# Designing a nanobody against putative uridine kinase C227.14

The target is putative uridine kinase C227.14 from *Schizosaccharomyces pombe*.

Target sequence: MALQVDAPDVSSYDELYNRAVELLKHQQRVLIGLAGGPGSGKSTLCAILAKAWNERFGSEIVKIIPMDGFHYSLEELDRFDNPEKARALRGAEWTFDADLFYSLVRLMKKITDRELYAPSFDHAIGDPVVDDICVEPKNRILIFEGNYLLLNKPPWSDACKLYDIKAYLPVEHSVARARVAHRHLVSGLCATEEEAIERTDRNDMINLTFVEKNMVTPDIVLQQLRLKTVKTSSL

Starting nanobody, numbered sequentially along the chain: QWQLVESGGGLVQAGGSLRLSCTASGFTFSRYYMGWYRQTAGNEREWVAFITWGGTTTYADSVKGRFTISRDNAKNTVYLQMNSLKPEDTAVYYCAKIRYETGSFDYWGQGTPVTVSS

In silico complex, binder last:
């Protein structure tokens, strides 16, 4: 059998890479805001790009900062006026700590000569972990990725003024719906396919539509990641 | 208007210890990096330590292993525990808050003087 496998085709993102590298000639740090709604595949894309670009550059120049670390904790959501609603609709824009996110973007833009820290999200715990992501001076390209990075609403829109490049990953609604429902079923959030679809429609698809209707104009609209057949080495 | 009030300074012999406190008001304390700076007569303020939102700490080389910065978000307070004090640690100590727009720290408290006698 031939050693042919499908692998991500990262060449579609060369324009984004080249713009970021060109900016590095003039500034120590380049910030990319990469938005896409639920089910867009933005997290997977960012991971693939970071790996490919770090290999191409020859060092860990790229660091990814997911927005999911900026969820309000479950304890914080329990202090909302309607905690049951807040937990049920977790993932909506207002369930994220946007002010803390904006503060971090400002710090990452200005402080490039020492370690800084961002929270992550621990899926096993179901909550943020403070100071879990270390950003070092060598990380000269920061990719912030999340649903609301390009939202035309303060403080998200204030953070947009700080990104050097605003990128958006669109997704067909039927594709997003299927992906998100599948994720809810596989993760155990929902017990049945019908329950997963209902939750997706009631929450995630509303959030996707909200993003699409309320975003600032991106600098680059990205294509969905495609596979290409490549020959692998014997290893 | 935000405010930082330092306390806990004084006279101590070399090898001794002091604990400084800084109480904050007028801003959401838990959302700011906090730090300590010190100043001797005729010199620029020197960074000593800072602490992140989540409690991760960083120290100047001159104080590593002797000083510990900490915070209590419930009390809006940042502390500096100073052990094994040396005459070179004599300074006015200032509490500081990060300014996100510039990435620099504001040191607008009155400071608390520390004198370490030989």
């Amino acid at each position: 059998m031939a050693l042919q496998v499908d692998a991500p085709d990262v060449s579609s993102y060369d324009e984004l890479y080249n713009r970021a590298v060109e900016l590095l000639k003039h500034q120590q740090r380049v910030l990319i805001g990469l938005a896409g709604g639920p089910g867009s595949g933005k997290s997977t894309l960012c991971a693939i790009l970071a790996k490919a670009w770090n290999e191409r550059f020859g060092s860990e120049i790229v660091k990814i900062i997911p927005m999911d670390g900026f969820h309000y904790s479950l304890e914080e959501l329990d202090r909302f006026d309607n905690p049951e609603k807040a937990r049920a609709l977790r993932g909506a824009e207002w369930t994220f700590d946007a002010d803390l996110f904006y503060s971090l973007v400002r710090l990452m833009k200005k402080i490039t000569d020492r370690e800084l820290y961002a929270p992550s999200f621990d899926h096993a715990i179901g909550d943020p972990v403070v100071d879990d992501i270390c950003v070092e001076p060598k990380n000269r390209i920061l990719i912030f990725e999340g649903n609301y990075l390009l939202l035309n609403k303060p403080p998200w829109s204030d953070a947009c003024k700080l990104y050097d490049i605003k990128a958006y990953l669109p997704v067909e609604h039927s594709v997003a719906r299927a992906r998100v429902a599948h994720r809810h079923l596989v993760s155990g959030l929902c017990a049945t396919e019908e329950e997963a679809i209902e939750r997706t429609d009631r929450n995630d698809m509303i959030n996707l539509t909200f993003v699409e209707k309320n975003m600032v104009t991106p600098d680059i609209v990205l294509q969905q990641l495609r596979l290409k057949t490549v020959k692998t080495s014997s290893l | 208007q935000w405010q930082l009030v330092e306390s806990g300074g004084g006279l101590v012999q070399a090898g001794g210890s002091l604990r400084l406190s800084c109480t904050a008001s007028g801003f959401t304390f838990s959302r700011y990096y906090m730090g300590w700076y010190r100043q001797t007569a005729g010199n620029e303020r020197e960074w000593v330590a800072f602490i992140t939102w989540g409690g991760t700490t960083t120290y100047a080389d001159s104080v590593k292993g002797r000083f510990t910065i900490s915070r209590d978000n419930a009390k809006n307070t940042v502390y500096l525990q100073m052990n094994s004090l040396k005459p070179e640690d004599t300074a006015v100590y200032y509490c500081a808050k990060i300014r996100y727009e510039t990435g620099s720290f504001d040191y607008w408290g009155q400071g608390t003087p520390v004198t370490v006698s030989s």

All structures and changes in binding described here are computed predictions, not measurements.

## 1. Thr52Ser/Thr56Lys

Does Thr52Ser/Thr56Lys, in the binder's CDR2, weaken binding? Yes, it is predicted to. In the parent sequence, meaning the best design so far, both threonines hydrogen-bond to target Asp131, and Thr56 also rests against that residue and target Tyr117. The edited binder cannot be placed reliably. Disturbing those bonds is a plausible cause, but neither edit is tested alone, and both are dropped.

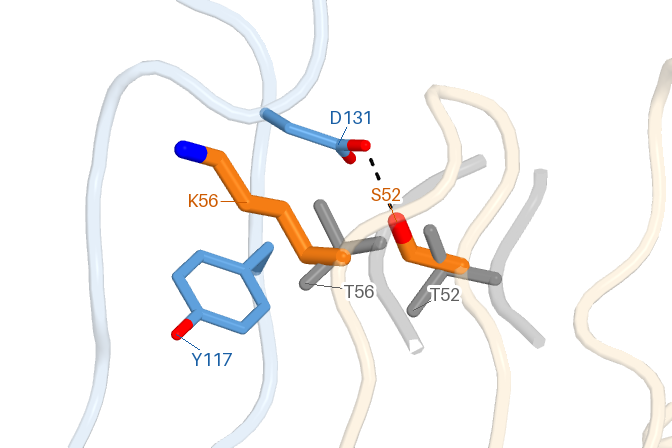
Thr52Ser/Thr56Lys beside target Tyr117 and Asp131, with old side chains gray, new ones orange and target residues blue. In every panel, a dashed line is a polar contact in that particular model; the discussion ignores those that don't recur across predictions.

## 2. Arg31Lys/Thr56Lys

Does Arg31Lys/Thr56Lys strengthen binding to the target? No, predicted binding probably gets weaker. Binder Arg31, in CDR1, forms a salt bridge with target Asp97. Lysine keeps the charge but lacks arginine's broad hydrogen-bonding tip. With no dependable model of the complex, its effect cannot be separated from that of replacing Thr56. The parent sequence stays.

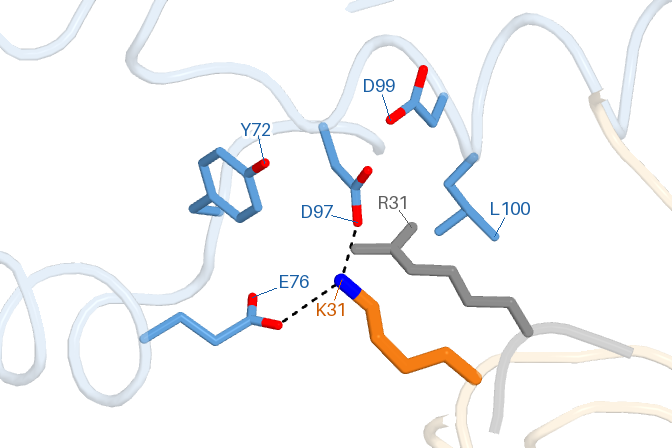
Arg31Lys with target Tyr72, Glu76, Asp97, Asp99 and Leu100.

## 3. Thr56Lys/Ser104Pro

Should we worry that Thr56Lys/Ser104Pro might harm binding? Yes, binding is predicted to worsen. Binder Ser104, in CDR3, has no stable contact to lose, although proline could reshape the loop. Binder Thr56 again gives up its hydroxyl beside target Asp131, and the binding position becomes uncertain. Neither edit is kept.

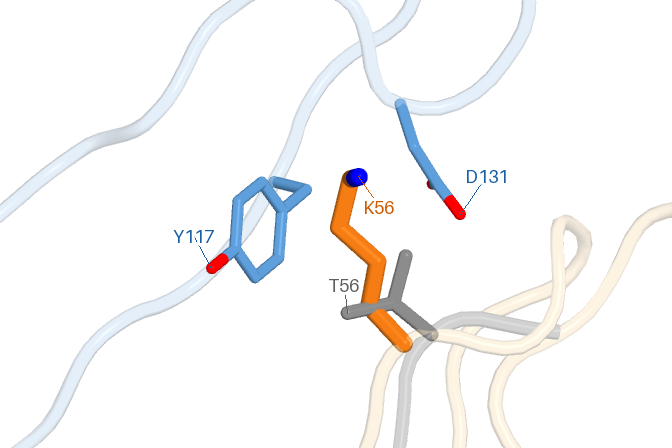
Thr56Lys with target Tyr117 and Asp131.

## 4. Thr56Lys/Lys97Thr

If we introduce Thr56Lys/Lys97Thr, should we expect the binder to improve? No, expect a decline. Binder Lys97, in CDR3, does not steadily touch the target, and the new design finds no convincing fit. Suspicion falls on Thr56Lys, the edit shared by every attempt so far. The parent sequence is unchanged.

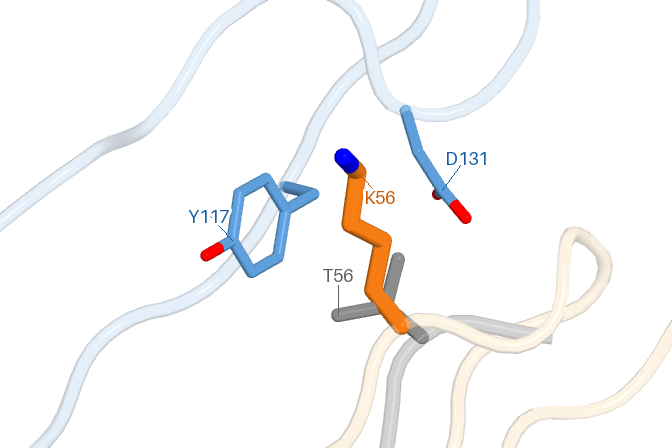
Thr56Lys next to target Tyr117 and Asp131.

## 5. Phe50Trp/Thr56Lys

Does Phe50Trp/Thr56Lys weaken binding? Probably, according to the prediction. Binder Phe50, in CDR2, lies against target Arg114. Tryptophan could also suit an arginine neighbor but needs more room. The modelled complex is too uncertain to show whether it fits, and Thr56Lys clouds the comparison. Both edits are set aside.

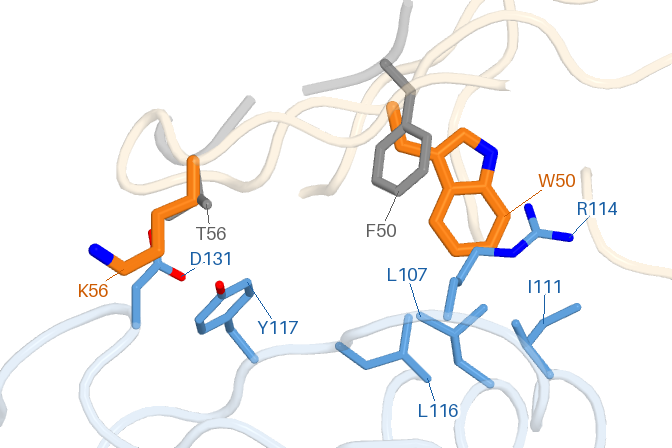
Phe50Trp/Thr56Lys with target Leu107, Ile111, Arg114, Leu116, Tyr117 and Asp131.

## 6. Thr56Ser

Does Thr56Ser strengthen binding? Yes, predicted binding is stronger. Binder Ser56 keeps the packing against target Tyr117 and Asp131 and the hydrogen bond to Asp131, and adds a backbone hydrogen bond to that aspartate. Elsewhere, binder Arg31 now meets target Leu100. Removing a methyl group while keeping the hydroxyl may let the loop settle more closely. This design becomes the parent sequence.

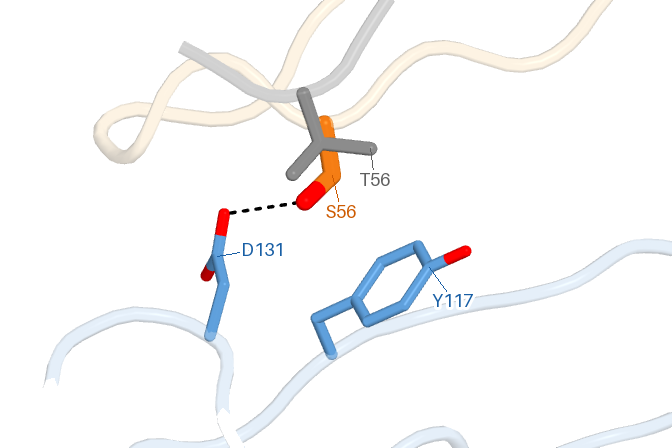
Thr56Ser with target Tyr117 and Asp131.

## 7. Ser56Arg

Is there reason to fear that Ser56Arg spoils binding? Yes, binding is predicted to worsen greatly. Arginine might seem a natural partner for target Asp131, yet serine's hydrogen-bonded fit gives way to no clear arrangement. In this parent sequence, an opposite charge apparently cannot replace a small hydroxyl side chain. Ser56 stays.

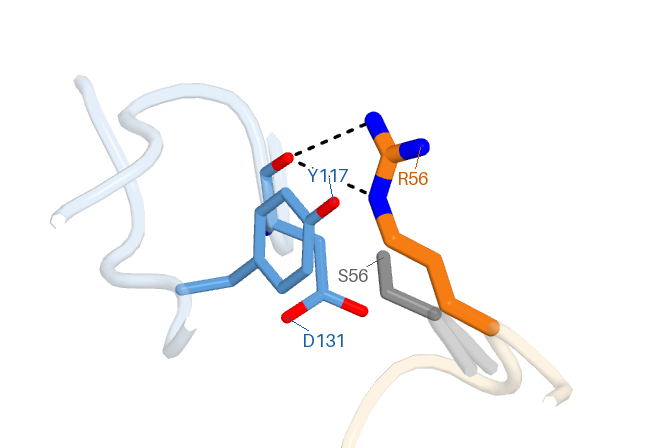
Ser56Arg with target Tyr117 and Asp131.

## 8. Ser56Lys/Phe105Leu

If we make Ser56Lys/Phe105Leu, should we expect an improvement? No, expect a large decline. Binder Phe105, in CDR3, has no lasting target contact, whereas Ser56 bonds to target Asp131. The edited binder has no trustworthy placement. Losing serine is the likelier cause, though leucine could alter the loop's support. Both edits are discarded.

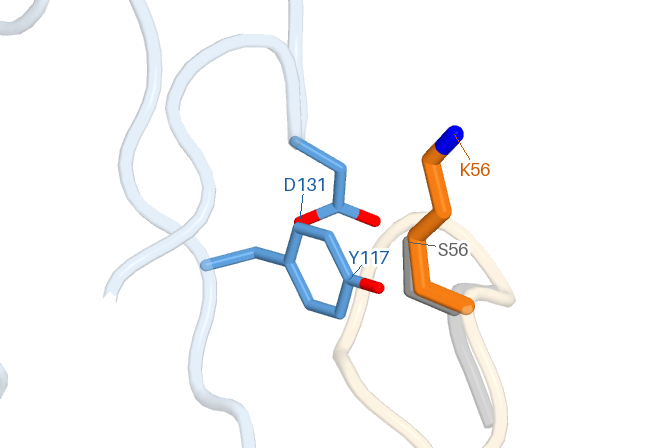
Ser56Lys with target Tyr117 and Asp131.

## 9. Ser56Lys/Arg99Pro

Does Ser56Lys/Arg99Pro weaken binding? No, it slightly strengthens predicted binding. Binder Lys56 still lies against target Tyr117 and Asp131, without serine's hydrogen bonds. In CDR3, where Arg99 has no steady contact, Pro99 nestles against Arg106 and Leu107 of a target helix.

Other contacts shift too. Binder Tyr33 gains a hydrogen bond to the backbone of target Tyr117, while binder Phe50 and Trp53 reach target Ile111 and Pro119, respectively. Binder Ile98 and Tyr100 leave target Leu107, and Tyr100 also leaves target Ser103. Proline's compact, rigid ring may seat the binder in a way that accommodates Lys56. Both edits are carried forward.

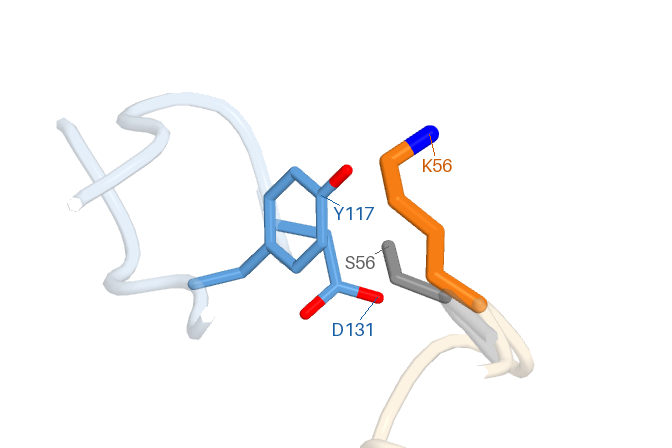
Ser56Lys beside target Tyr117 and Asp131.

## 10. Phe27Ser/Thr28Ile/Pro99Arg

Does Phe27Ser/Thr28Ile/Pro99Arg strengthen binding? No, predicted binding gets much weaker. Neither CDR1 residue consistently touches the target, but binder Pro99 sits against target Arg106 and Leu107. The new complex is poorly defined. Losing proline while retaining Lys56 may explain this, although the CDR1 edits could also disturb their own loop. None is kept.

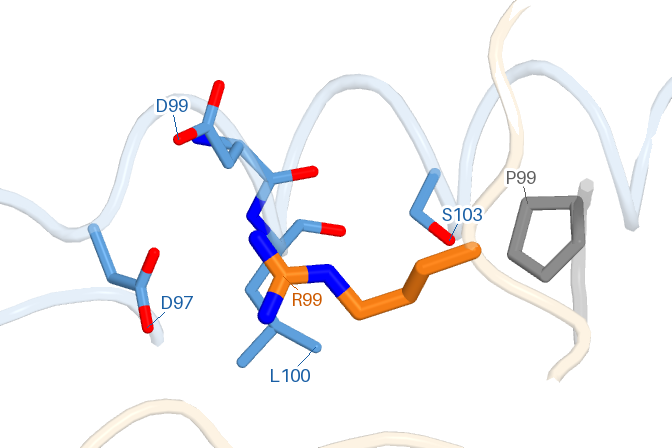
Pro99Arg, with the old binder laid onto the new pose, near target Asp97, Asp99, Leu100 and Ser103.

## 11. Lys97Ala/Pro99Arg

Should we be concerned that Lys97Ala/Pro99Arg might damage binding? Yes, binding is predicted to worsen sharply. Binder Lys97 has no regular target partner, but proline's ring is again taken from the target helix, and no reliable placement emerges. The parallel with design 10 points toward Pro99Arg. The parent sequence stands.

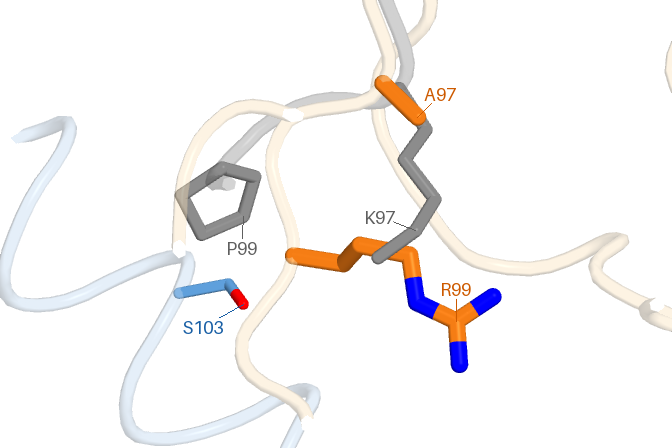
Lys97Ala/Pro99Arg, with the old binder laid onto the new pose, near target Ser103.

## 12. Phe50Tyr/Pro99Arg

If we introduce Phe50Tyr/Pro99Arg, should the binder improve? No, a decline is expected. Binder Tyr50 keeps phenylalanine's contacts with target Arg114 and Leu116, loses Ile111, and hydrogen-bonds to the backbone of target Glu115. Binder Arg99 loses proline's hold on the helix, and Trp53 leaves target Pro119.

In return, the backbone of binder Gly55 bonds to target Asp131, and binder Ile98 and Tyr100 regain target Leu107 and Ser103, respectively. These gains seem insufficient to replace proline, and tyrosine's own effect remains unknown. Both edits are dropped.

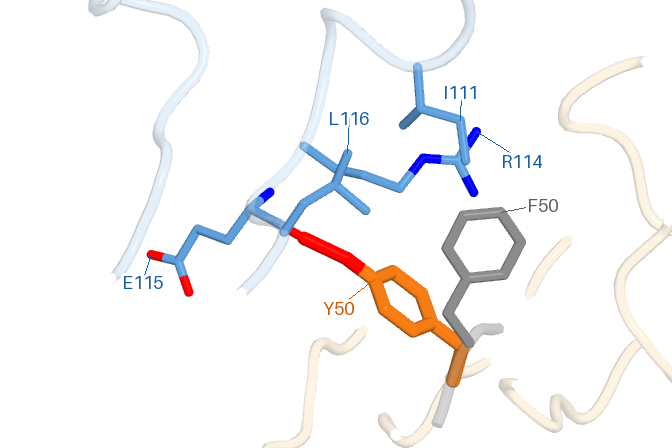
Phe50Tyr with target Ile111, Arg114, Glu115 and Leu116.

## 13. Thr58Ile/Tyr100Glu/Ser104Asp

Does Thr58Ile/Tyr100Glu/Ser104Asp weaken binding? No, it is predicted to strengthen it greatly. In the binder's CDR2, Thr58 touches target Arg114 and hydrogen-bonds to the backbone of target Glu115. Ile58 trades these for packing against target Glu115 and Tyr117. In CDR3, Tyr100 only grazes target Arg106 and Lys110, whereas Glu100 forms a salt bridge with Lys110. Binder position 104 has no stable contact before or after, and Trp53 loses target Pro119.

Charge pairing along the helix and added nonpolar surface against the tyrosine could both help, but no edit can be credited alone. All three enter the parent sequence.

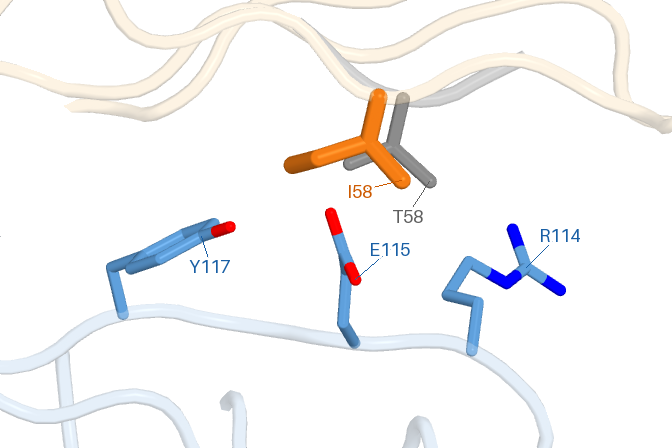
Thr58Ile with target Arg114, Glu115 and Tyr117.

## 14. Lys97Ala/Phe105Tyr

Does Lys97Ala/Phe105Tyr strengthen binding? No, predicted binding gets slightly weaker. Neither CDR3 position steadily engages the target before or after. Binder Thr52 loses its packing against target Tyr117 and Asp131, while binder Arg31 gains contact with target Leu100 and a backbone hydrogen bond to target Ser103, which binder Trp53 now touches too. These indirect changes do not clearly explain the result. Neither edit is retained.

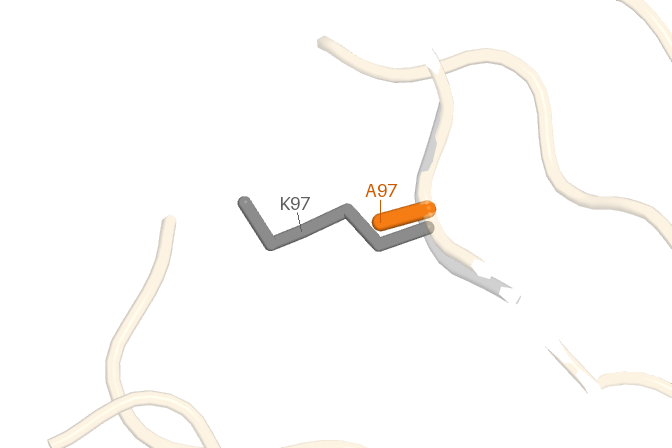
Lys97Ala, with no target residue close enough to be drawn.

## 15. Ser30Arg/Glu101Pro

Should we worry that Ser30Arg/Glu101Pro might hurt binding? Yes, binding is predicted to worsen. In the binder's CDR3, the salt bridge from Glu101 to target Arg106 gives way to a backbone hydrogen bond from Pro101. In CDR1, Ser30 has no steady contact, but Arg30 brings a positive charge near target Arg79. Binder Arg31 gains a salt bridge with target Glu76, and Trp53 meets target Pro119 and Val130. The lost charge pair, the repulsion or both may outweigh those gains. The parent sequence stays.

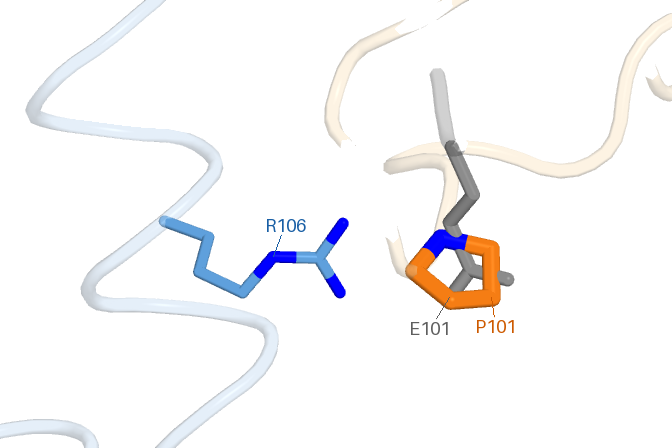
Glu101Pro with target Arg106.

## What the predictions favor

Design 13 is the best overall, carrying Thr56Lys/Thr58Ile/Arg99Pro/Tyr100Glu/Ser104Asp relative to the start. Its predicted binding is far better than the starting nanobody's, and its interface is modelled with moderate confidence.

Final sequence: QWQLVESGGGLVQAGGSLRLSCTASGFTFSRYYMGWYRQTAGNEREWVAFITWGGKTIYADSVKGRFTISRDNAKNTVYLQMNSLKPEDTAVYYCAKIPEETGDFDYWGQGTPVTVSS

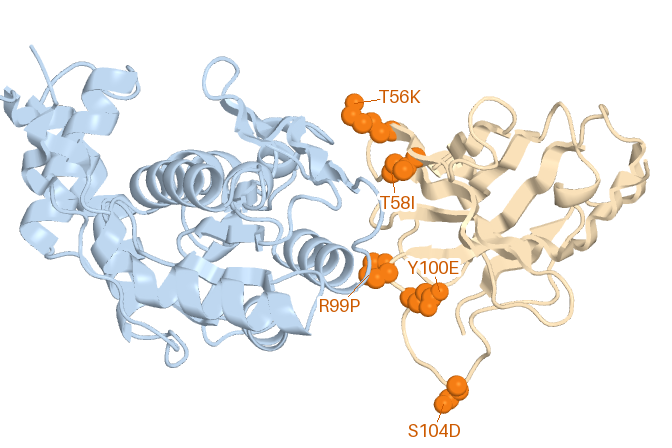
The whole final complex, with the target pale blue, the binder pale orange and side chains that differ from the start as orange spheres.

In CDR3, the predictions favor proline at binder position 99 against target Arg106 and Leu107, followed by acidic residues at 100 and 101 facing target Lys110 and Arg106. In CDR1, they retain positively charged Arg31 opposite target Asp97.

Aromatic binder residues supply much of the packing: Tyr33 against target Leu107 and Leu116, framework Trp47 against target Arg114, Phe50 against target Ile111, Arg114 and Leu116, and Trp53 against target Leu100 and Leu104. Nonpolar binder Ile58 adds contact with target Tyr117.

Target Asp131 suits small hydrogen-bond donors, supplied by binder Thr52 and the Gly54 backbone. At binder position 56, serine is favored alongside Arg99, while lysine features in an improvement only alongside Pro99. Ser56 with Pro99 is untested.

The predictions discourage a long, positive side chain at binder position 56 without that proline. More tentatively, they discourage removing the acid at 101 or placing a positive charge at 30, near target Arg79.